# Mutating a minibinder against a bacterial DUF433 protein

The binder covers a largely helical surface of a bacterial DUF433 domain-containing protein, where leucines, methionines and alanines lie among charged side chains and neighbouring loops.

Target sequence: MRKSRVGKHLVIDPAICHGQLTFAGTRIPVQAVLTFLKMGYSMDRLLSEWPELRREAIEEAVELAAEALLERYPPALTP

Starting minibinder, 71 residues: SNILDMNISDFKTGEEVVAFLREKADKGEISDNDIPELSPRFLSEAKKQPEYSDRYYSAIAFLVSLYEARQ

The predicted pose of the binder on its target:
Amino acid sequence: MRKSRVGKHLVIDPAICHGQLTFAGTRIPVQAVLTFLKMGYSMDRLLSEWPELRREAIEEAVELAAEALLERYPPALTP
Amino acid sequence: SNILDMNISDFKTGEEVVAFLREKADKGEISDNDIPELSPRFLSEAKKQPEYSDRYYSAIAFLVSLYEARQ
């Protein structure tokens, strides 16, 4: 399995976190950051806990998660 | 619905936003169709109000997780 980039800030690398989606240039899994964010952690707190992250990268992760979910499970459209 | 009138700027923190959304979800007051209405709206609003972005992104993250759990 080969490394692949997702959007501008994310990567899937088989050698990192068992191939989970991570922030490019780090070993930080996107899932971990999204879990804290959905609990209500501020961006400033997240960035202080993970100083190698950028605000734009976290924002992209949320946007891509929302988009991927609606593609996989679109709202009902037809009778 | 009442949830579609929610205004993120009325909350002081992302934790307050998430607590409100969790209470509404527990009461069955967030329908499955509310989520694809709210998520893109909050994304758009977050870009226009960057001082509130953590509240918006916490809300979106919560709603996405809720939608996934209901599938």
């Amino acid at each position: 399995m080969r490394k692949s980039r997702v959007g501008k800030h994310l990567v899937i690398d088989p050698a990192i976190c068992h191939g989970q989606l991570t922030f490019a240039g780090t070993r930080i899994p996107v899932q971990a950051v999204l879990t804290f964010l959905k609990m209500g952690y501020s961006m400033d707190r997240l960035l202080s806990e993970w100083p190698e992250l950028r605000r734009e990268a976290i924002e992209e992760a949320v946007e891509l998660a929302a988009e991927a979910l609606l593609e996989r499970y679109p709202p009902a459209l037809t009778p | 619905s009442n949830i579609l009138d929610m205004n993120i700027s009325d909350f002081k923190t992302g934790e307050e936003v998430v607590a409100f959304l969790r209470e509404k979800a527990d009461k069955g007051e967030i329908s499955d169709n509310d989520i694809p209405e709210l998520s893109p709206r909050f994304l758009s609003e977050a870009k226009k109000q960057p001082e509130y972005s953590d509240r918006y992104y916490s809300a979106i993250a919560f709603l996405v997780s809720l939608y996934e759990a209901r599938q």

Every structure and outcome here is a computer prediction, not a laboratory measurement. Each trial mutates the running best, initially the starting design. Residues belong to the binder unless marked as the target's.

1. Q: Asp54, on helix 3, rests against target Ser42 and Met43. What does leucine in place of Asp54 do? A: Predicted affinity falls sharply. Leucine keeps only target Met43, and neighbouring Ser53 loses its hydrogen bond to target Arg55, suggesting that this corner prefers a polar side chain.

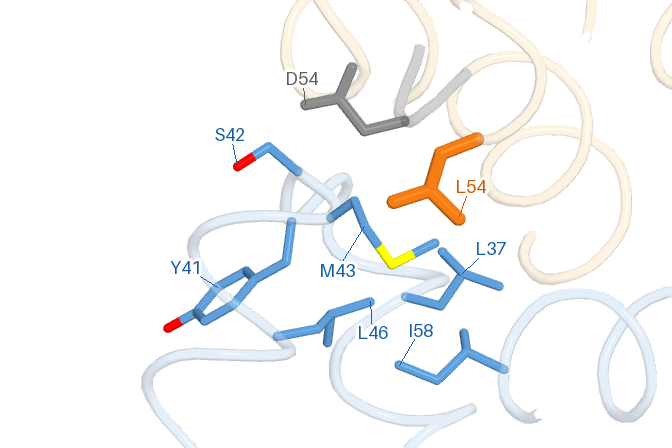
Leucine in place of Asp54 near target Ser42 and Met43, with the old side chain gray, the new one orange and target residues blue. Only one of the repeated predictions is pictured each time, with dashes for its possible hydrogen bonds; the text follows the consensus of the predictions, so the two can differ.

2. Q: Val18 touches target Lys38 and Met39, Lys47 pairs with target Glu63, and Phe62 grazes target Lys38. What about leucine in place of Val18, arginine in place of Lys47 and methionine in place of Phe62? A: The variant scores far below the running best. The salt bridge survives and the other two residues add contact, but Glu15 loses its backbone hydrogen bond to target Gly40. No single mutation can be blamed.

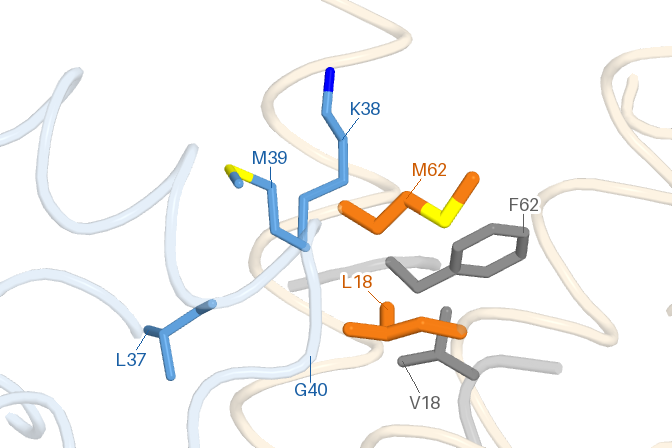
Leucine in place of Val18 and methionine in place of Phe62, near target Lys38 and Met39.

3. Q: Val64 lies against target Ala66 and Leu69. How does tyrosine in place of Val64 fare? A: It is predicted to diminish binding. The ring reaches target Leu34, Ala65, Ala68 and Leu69, but the binder shifts and sheds contacts elsewhere, probably to accommodate the bulk.

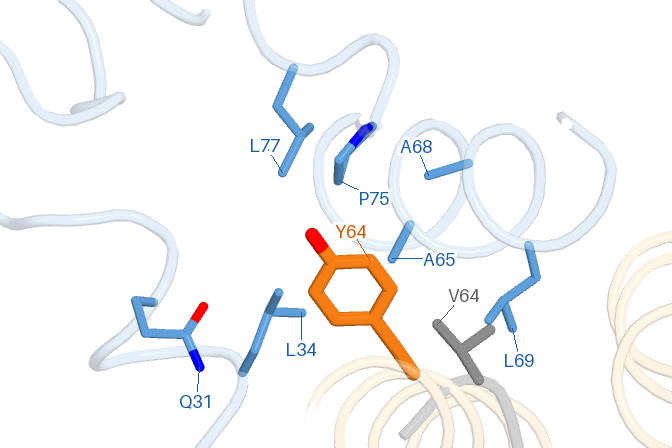
Tyrosine in place of Val64, near target Leu34 and Leu69.

4. Q: Ser65 hydrogen-bonds to target Lys38. What follows from glutamine in place of Ser65? A: Predicted affinity falls. Glutamine keeps the bond and adds packing against the lysine, so the contacts do not explain the loss.

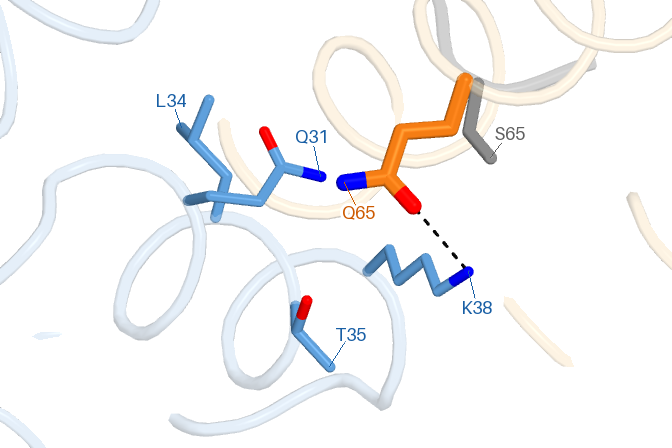
Glutamine in place of Ser65, near target Lys38.

5. Q: Glu15 shares a backbone hydrogen bond with target Gly40, Ile60 touches target Val62, and Ser65 bonds to target Lys38. What about threonine in place of Glu15, tyrosine in place of Ile60 and glutamine in place of Ser65? A: The set is predicted to be very harmful, and the binder cannot be placed reliably. Glutamine already scored lower alone, and the tyrosine may add crowding.

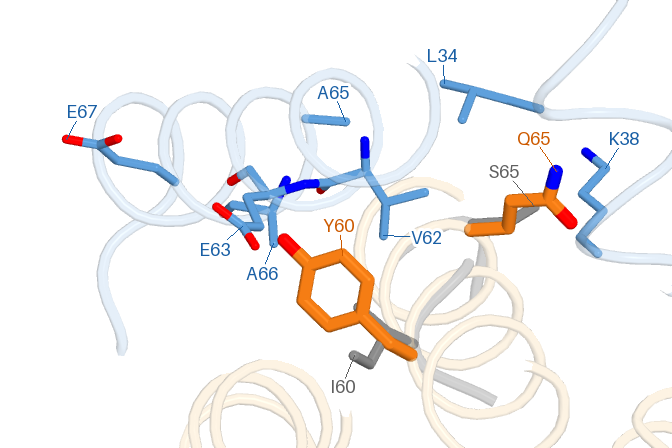
Tyrosine in place of Ile60 and glutamine in place of Ser65, overlaid on the earlier pose near target Lys38 and Val62.

6. Q: Ser39, on helix 2, just brushes target Ala66. Does arginine in place of Ser39 matter? A: It is predicted to be harmless, scoring about level, and is not kept. Arginine touches target Ala66 and Leu70 and forms a salt bridge with target Glu63, while Lys47 loses its own. One bridge apparently just replaces another.

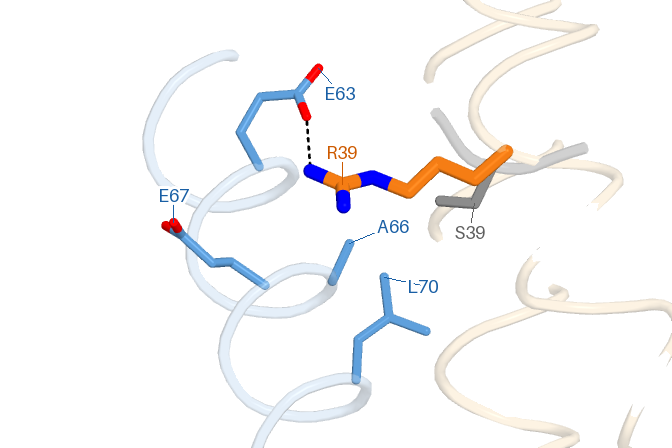
Arginine in place of Ser39, near target Glu63 and Leu70.

7. Q: Ser53 hydrogen-bonds to target Arg55. What happens with tyrosine in place of Ser53? A: Predicted affinity falls steeply. The ring leans on target Glu59 instead, and Lys47 loses its salt bridge. The new packing seems a poor trade for two polar links.

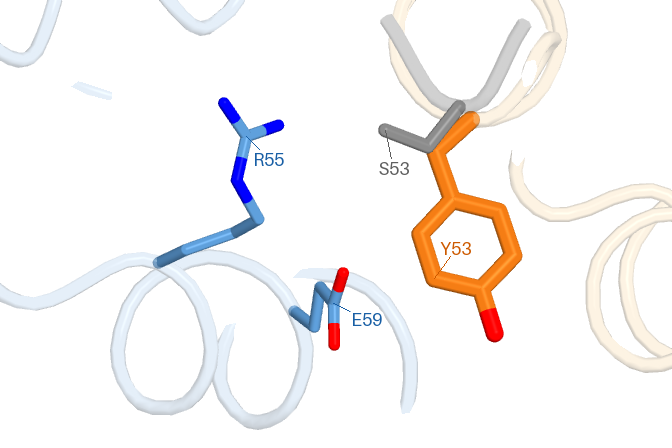
Tyrosine in place of Ser53, near target Arg55 and Glu59.

8. Q: Tyr57 nestles among target Met43, Glu59 and Val62 and hydrogen-bonds to target Glu63. How does tryptophan in place of Tyr57 compare? A: It scores below the running best. The packing partners remain, but the hydrogen bond moves to target Glu59 and Ser53 releases target Arg55. The larger ring may fit less neatly.

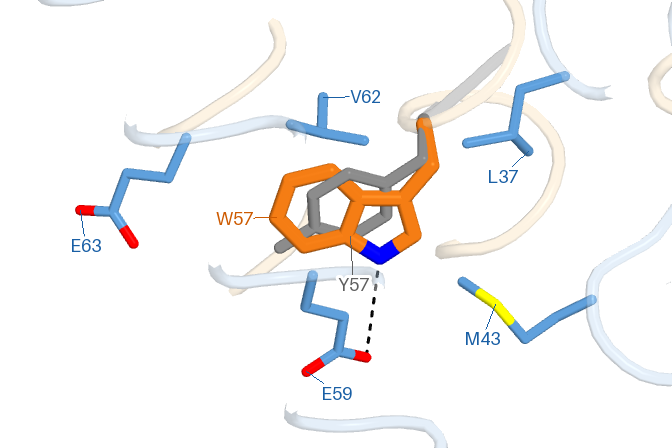
Tryptophan in place of Tyr57, near target Met43 and Glu59.

9. Q: Lys47 pairs with target Glu63, Ser58 bonds to the backbone of target Leu37, and Glu68 touches target Leu69. What about tyrosine in place of Lys47, isoleucine in place of Ser58 and aspartate in place of Glu68? A: Predicted affinity rises, and all three are carried forward. Tyr47 hydrogen-bonds to target Glu63, Ile58 covers target Leu37 and Gly40, and Asp68 retains target Leu69. The added nonpolar packing may outweigh contacts lost by helix 1, though no mutation is isolated here.

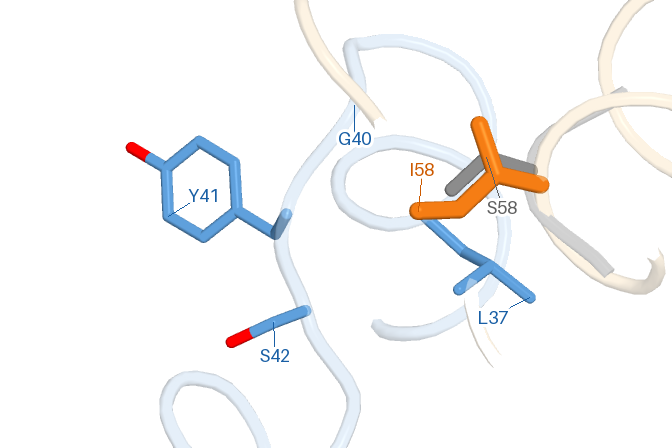
Isoleucine in place of Ser58, near target Leu37 and Gly40.

10. Q: Asp54 now bonds to the backbone of target Met43 and forms a salt bridge with target Arg55. What does phenylalanine in place of Asp54 do? A: It is predicted to diminish binding greatly. No dependable arrangement emerges, plausibly because the ring can make neither polar link.

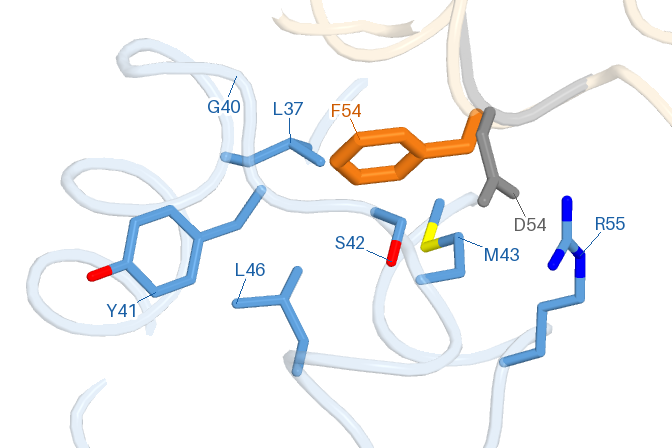
Phenylalanine in place of Asp54, overlaid on the earlier pose near target Met43 and Arg55.

11. Q: Tyr47 bonds to target Glu63, Tyr57 touches target Met43, Glu59 and Val62, and Ile58 covers target Leu37 and Gly40. What comes of arginine in place of Tyr47, asparagine in place of Tyr57 and leucine in place of Ile58? A: The variant scores far below the running best, and its placement is uncertain. Losing the ring at 57 is one possible cause.

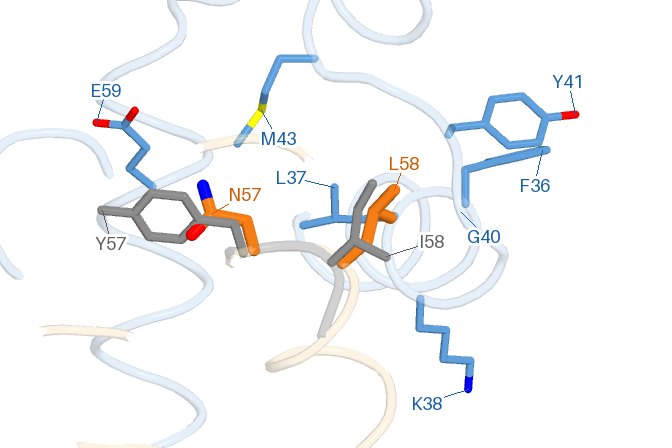
Asparagine in place of Tyr57 and leucine in place of Ile58, overlaid on the earlier pose near target Leu37 and Met43.

12. Q: Phe62 grazes target Lys38. How does glutamate in place of Phe62 fare? A: Predicted affinity falls sharply, with no trustworthy complex. So faint a contact cannot explain this, but the ring may support the binder's own fold.

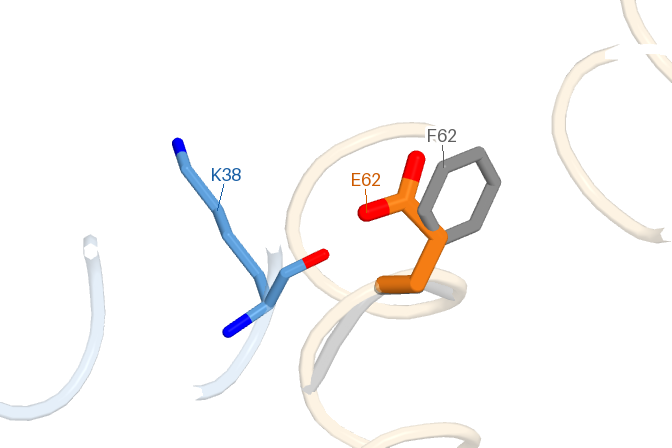
Glutamate in place of Phe62, overlaid on the earlier pose near target Lys38.

13. Q: Tyr57 sits against target Met43, Glu59 and Val62. What about glycine in place of Tyr57? A: It is predicted to be very harmful, leaving the binder's position unresolved. Glycine removes the side-chain packing and probably loosens helix 3 too.

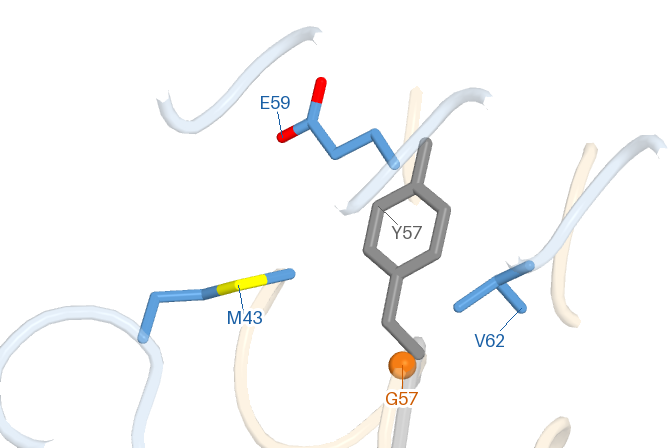
Glycine in place of Tyr57, overlaid on the earlier pose near target Met43 and Val62.

14. Q: Pro40, on helix 2, makes no consistent contact with the target. What does alanine in place of Pro40 do? A: It is predicted to boost binding and joins the running best. Alanine meets target Leu70, and Pro36 gains target Tyr73. Removing proline may let the helix settle against this nonpolar patch.

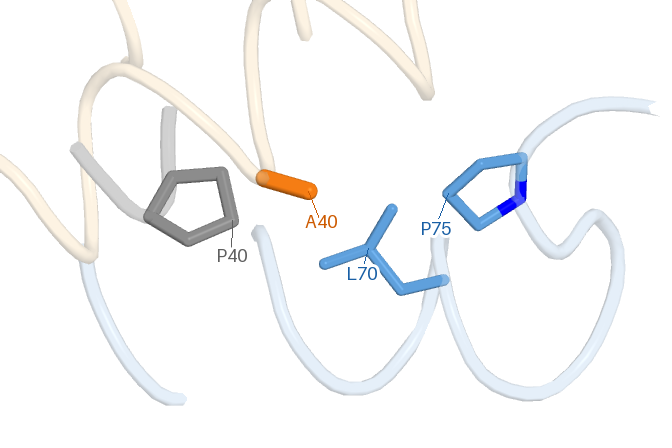
Alanine in place of Pro40, near target Leu70 and Pro75.

15. Q: Ala40 touches target Leu70, Ser53 bonds to target Arg55, and Asp54 holds target Met43 and Arg55. What follows from glycine in place of Ala40, asparagine in place of Ser53 and asparagine in place of Asp54? A: Predicted affinity falls steeply, and no reliable pose appears. The lost charge and a more flexible helix could both contribute.

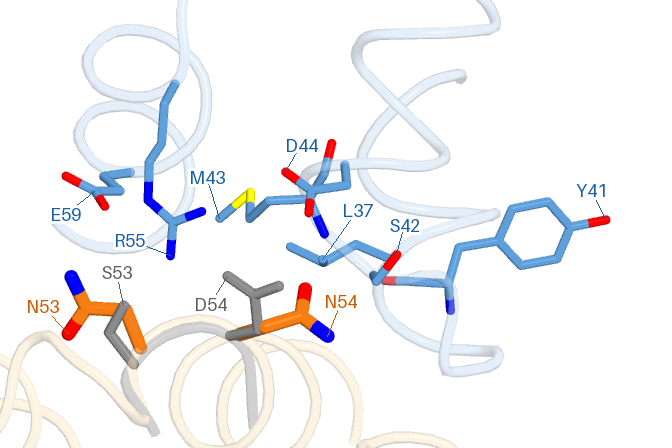
Asparagine in place of both Ser53 and Asp54, overlaid on the earlier pose near target Met43 and Arg55.

16. Q: Tyr52, in a loop, has no regular target partner, Asp54 holds target Met43 and Arg55, and Tyr57 spans target Met43, Glu59, Val62 and Glu63. What about tryptophan in place of Tyr52, glutamate in place of Asp54 and isoleucine in place of Tyr57? A: Together they score below the running best. Trp52 engages target Glu59 and Glu63, but Glu54 and Ile57 merely touch target Met43, so the losses seem to outweigh the gains.

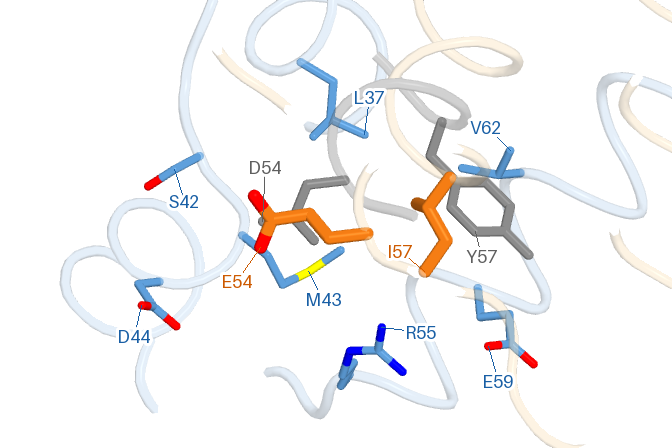
Glutamate in place of Asp54 and isoleucine in place of Tyr57, near target Met43 and Arg55.

17. Q: Tyr67 leans on target Leu69 and Tyr73. How does phenylalanine in place of Tyr67 compare? A: It scores above the running best and is kept. The ring retains both partners, Glu37 gains packing and a hydrogen bond to the backbone of target Leu77, and Val64 regains target Leu69. The hydroxyl seems unnecessary in this nonpolar setting.

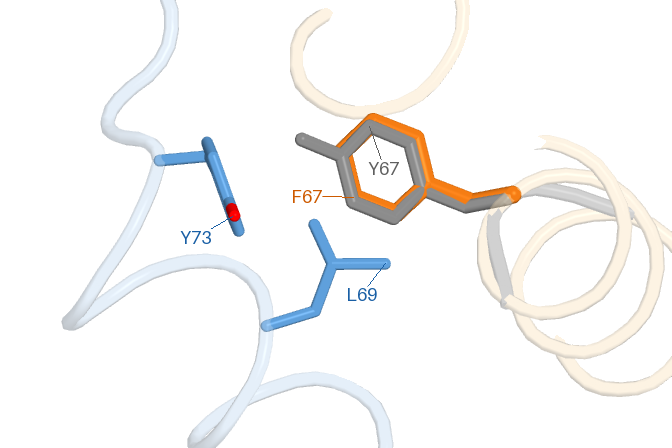
Phenylalanine in place of Tyr67, near target Leu69 and Tyr73.

18. Q: Pro36 touches target Leu69 and Tyr73, Glu37 bonds to the backbone of target Ala76 and Leu77, and Tyr57 bonds to target Glu63. What comes of leucine in place of both Pro36 and Glu37, with methionine in place of Tyr57? A: The set is predicted to diminish binding greatly. Leu36 adds packing, but positions 37 and 57 lose their hydrogen bonds, as does Asp54 with target Met43. Those losses are a likely cause.

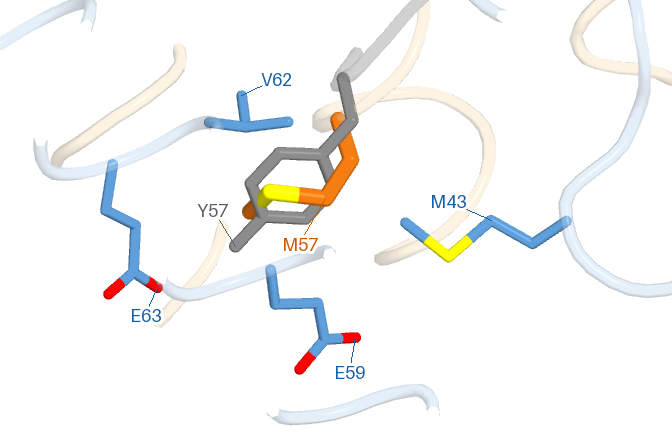
Methionine in place of Tyr57, near target Met43 and Glu63.

19. Q: Ile58 covers target Leu37 and Gly40. What does alanine in place of Ile58 do? A: Predicted affinity falls. Alanine scarcely reaches either residue, and Glu37 lets go of target Leu77. This spot appears to need more nonpolar bulk than a methyl group offers.

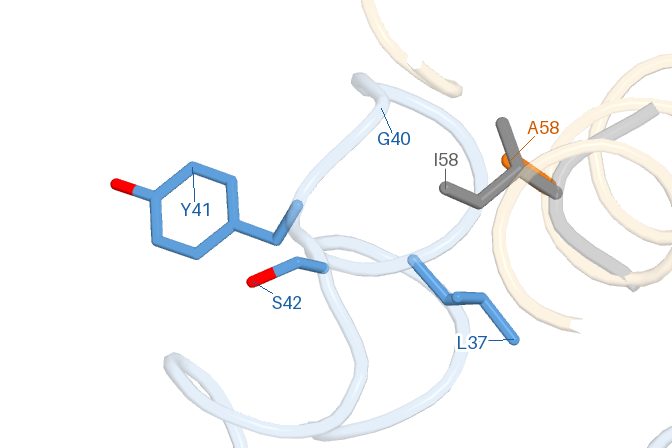
Alanine in place of Ile58, near target Leu37 and Gly40.

The best design overall comes from trial 17 and carries Ala40, Tyr47, Ile58, Phe67 and Asp68. It scores far above the start, with a confidently predicted interface.

Final sequence: SNILDMNISDFKTGEEVVAFLREKADKGEISDNDIPELSARFLSEAYKQPEYSDRYYIAIAFLVSLFDARQ

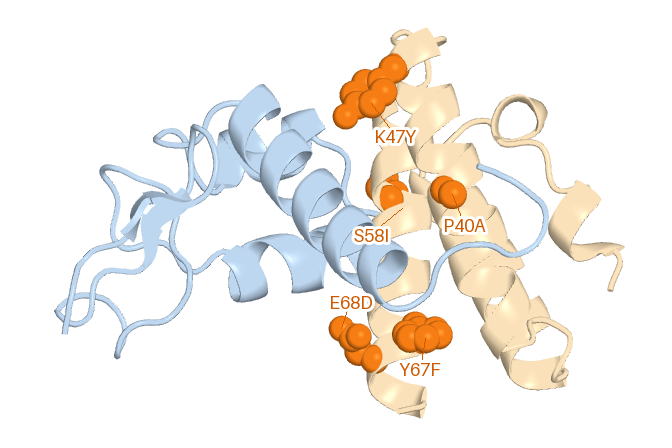
The final complex, with the target pale blue, the binder pale orange and side chains that differ from the start as orange spheres.

The predictions favor an interface built on helix 3. At one end, small polar Ser53 and short, acidic Asp54 hold target Arg55, with Asp54 also bonding to the backbone of target Met43. Tyrosine suits position 57, where it combines packing on target Met43 and Val62 with a hydrogen bond to target Glu63, a partner it shares with Tyr47. Nonpolar patches favor isoleucine at 58 against target Leu37, compact valine at 64, and phenylalanine at 67 against target Leu69 and Tyr73. On helix 2, alanine at 40 suits target Leu70, and Glu37 bonds to the target's terminal loop.

The predictions disfavor hydrophobic residues at 54, replacing Tyr57, enlarging Ser53, Val64 or Ser65, and trimming Ile58 to alanine. They also warn against an acid at 62, even though Phe62 hardly meets the target.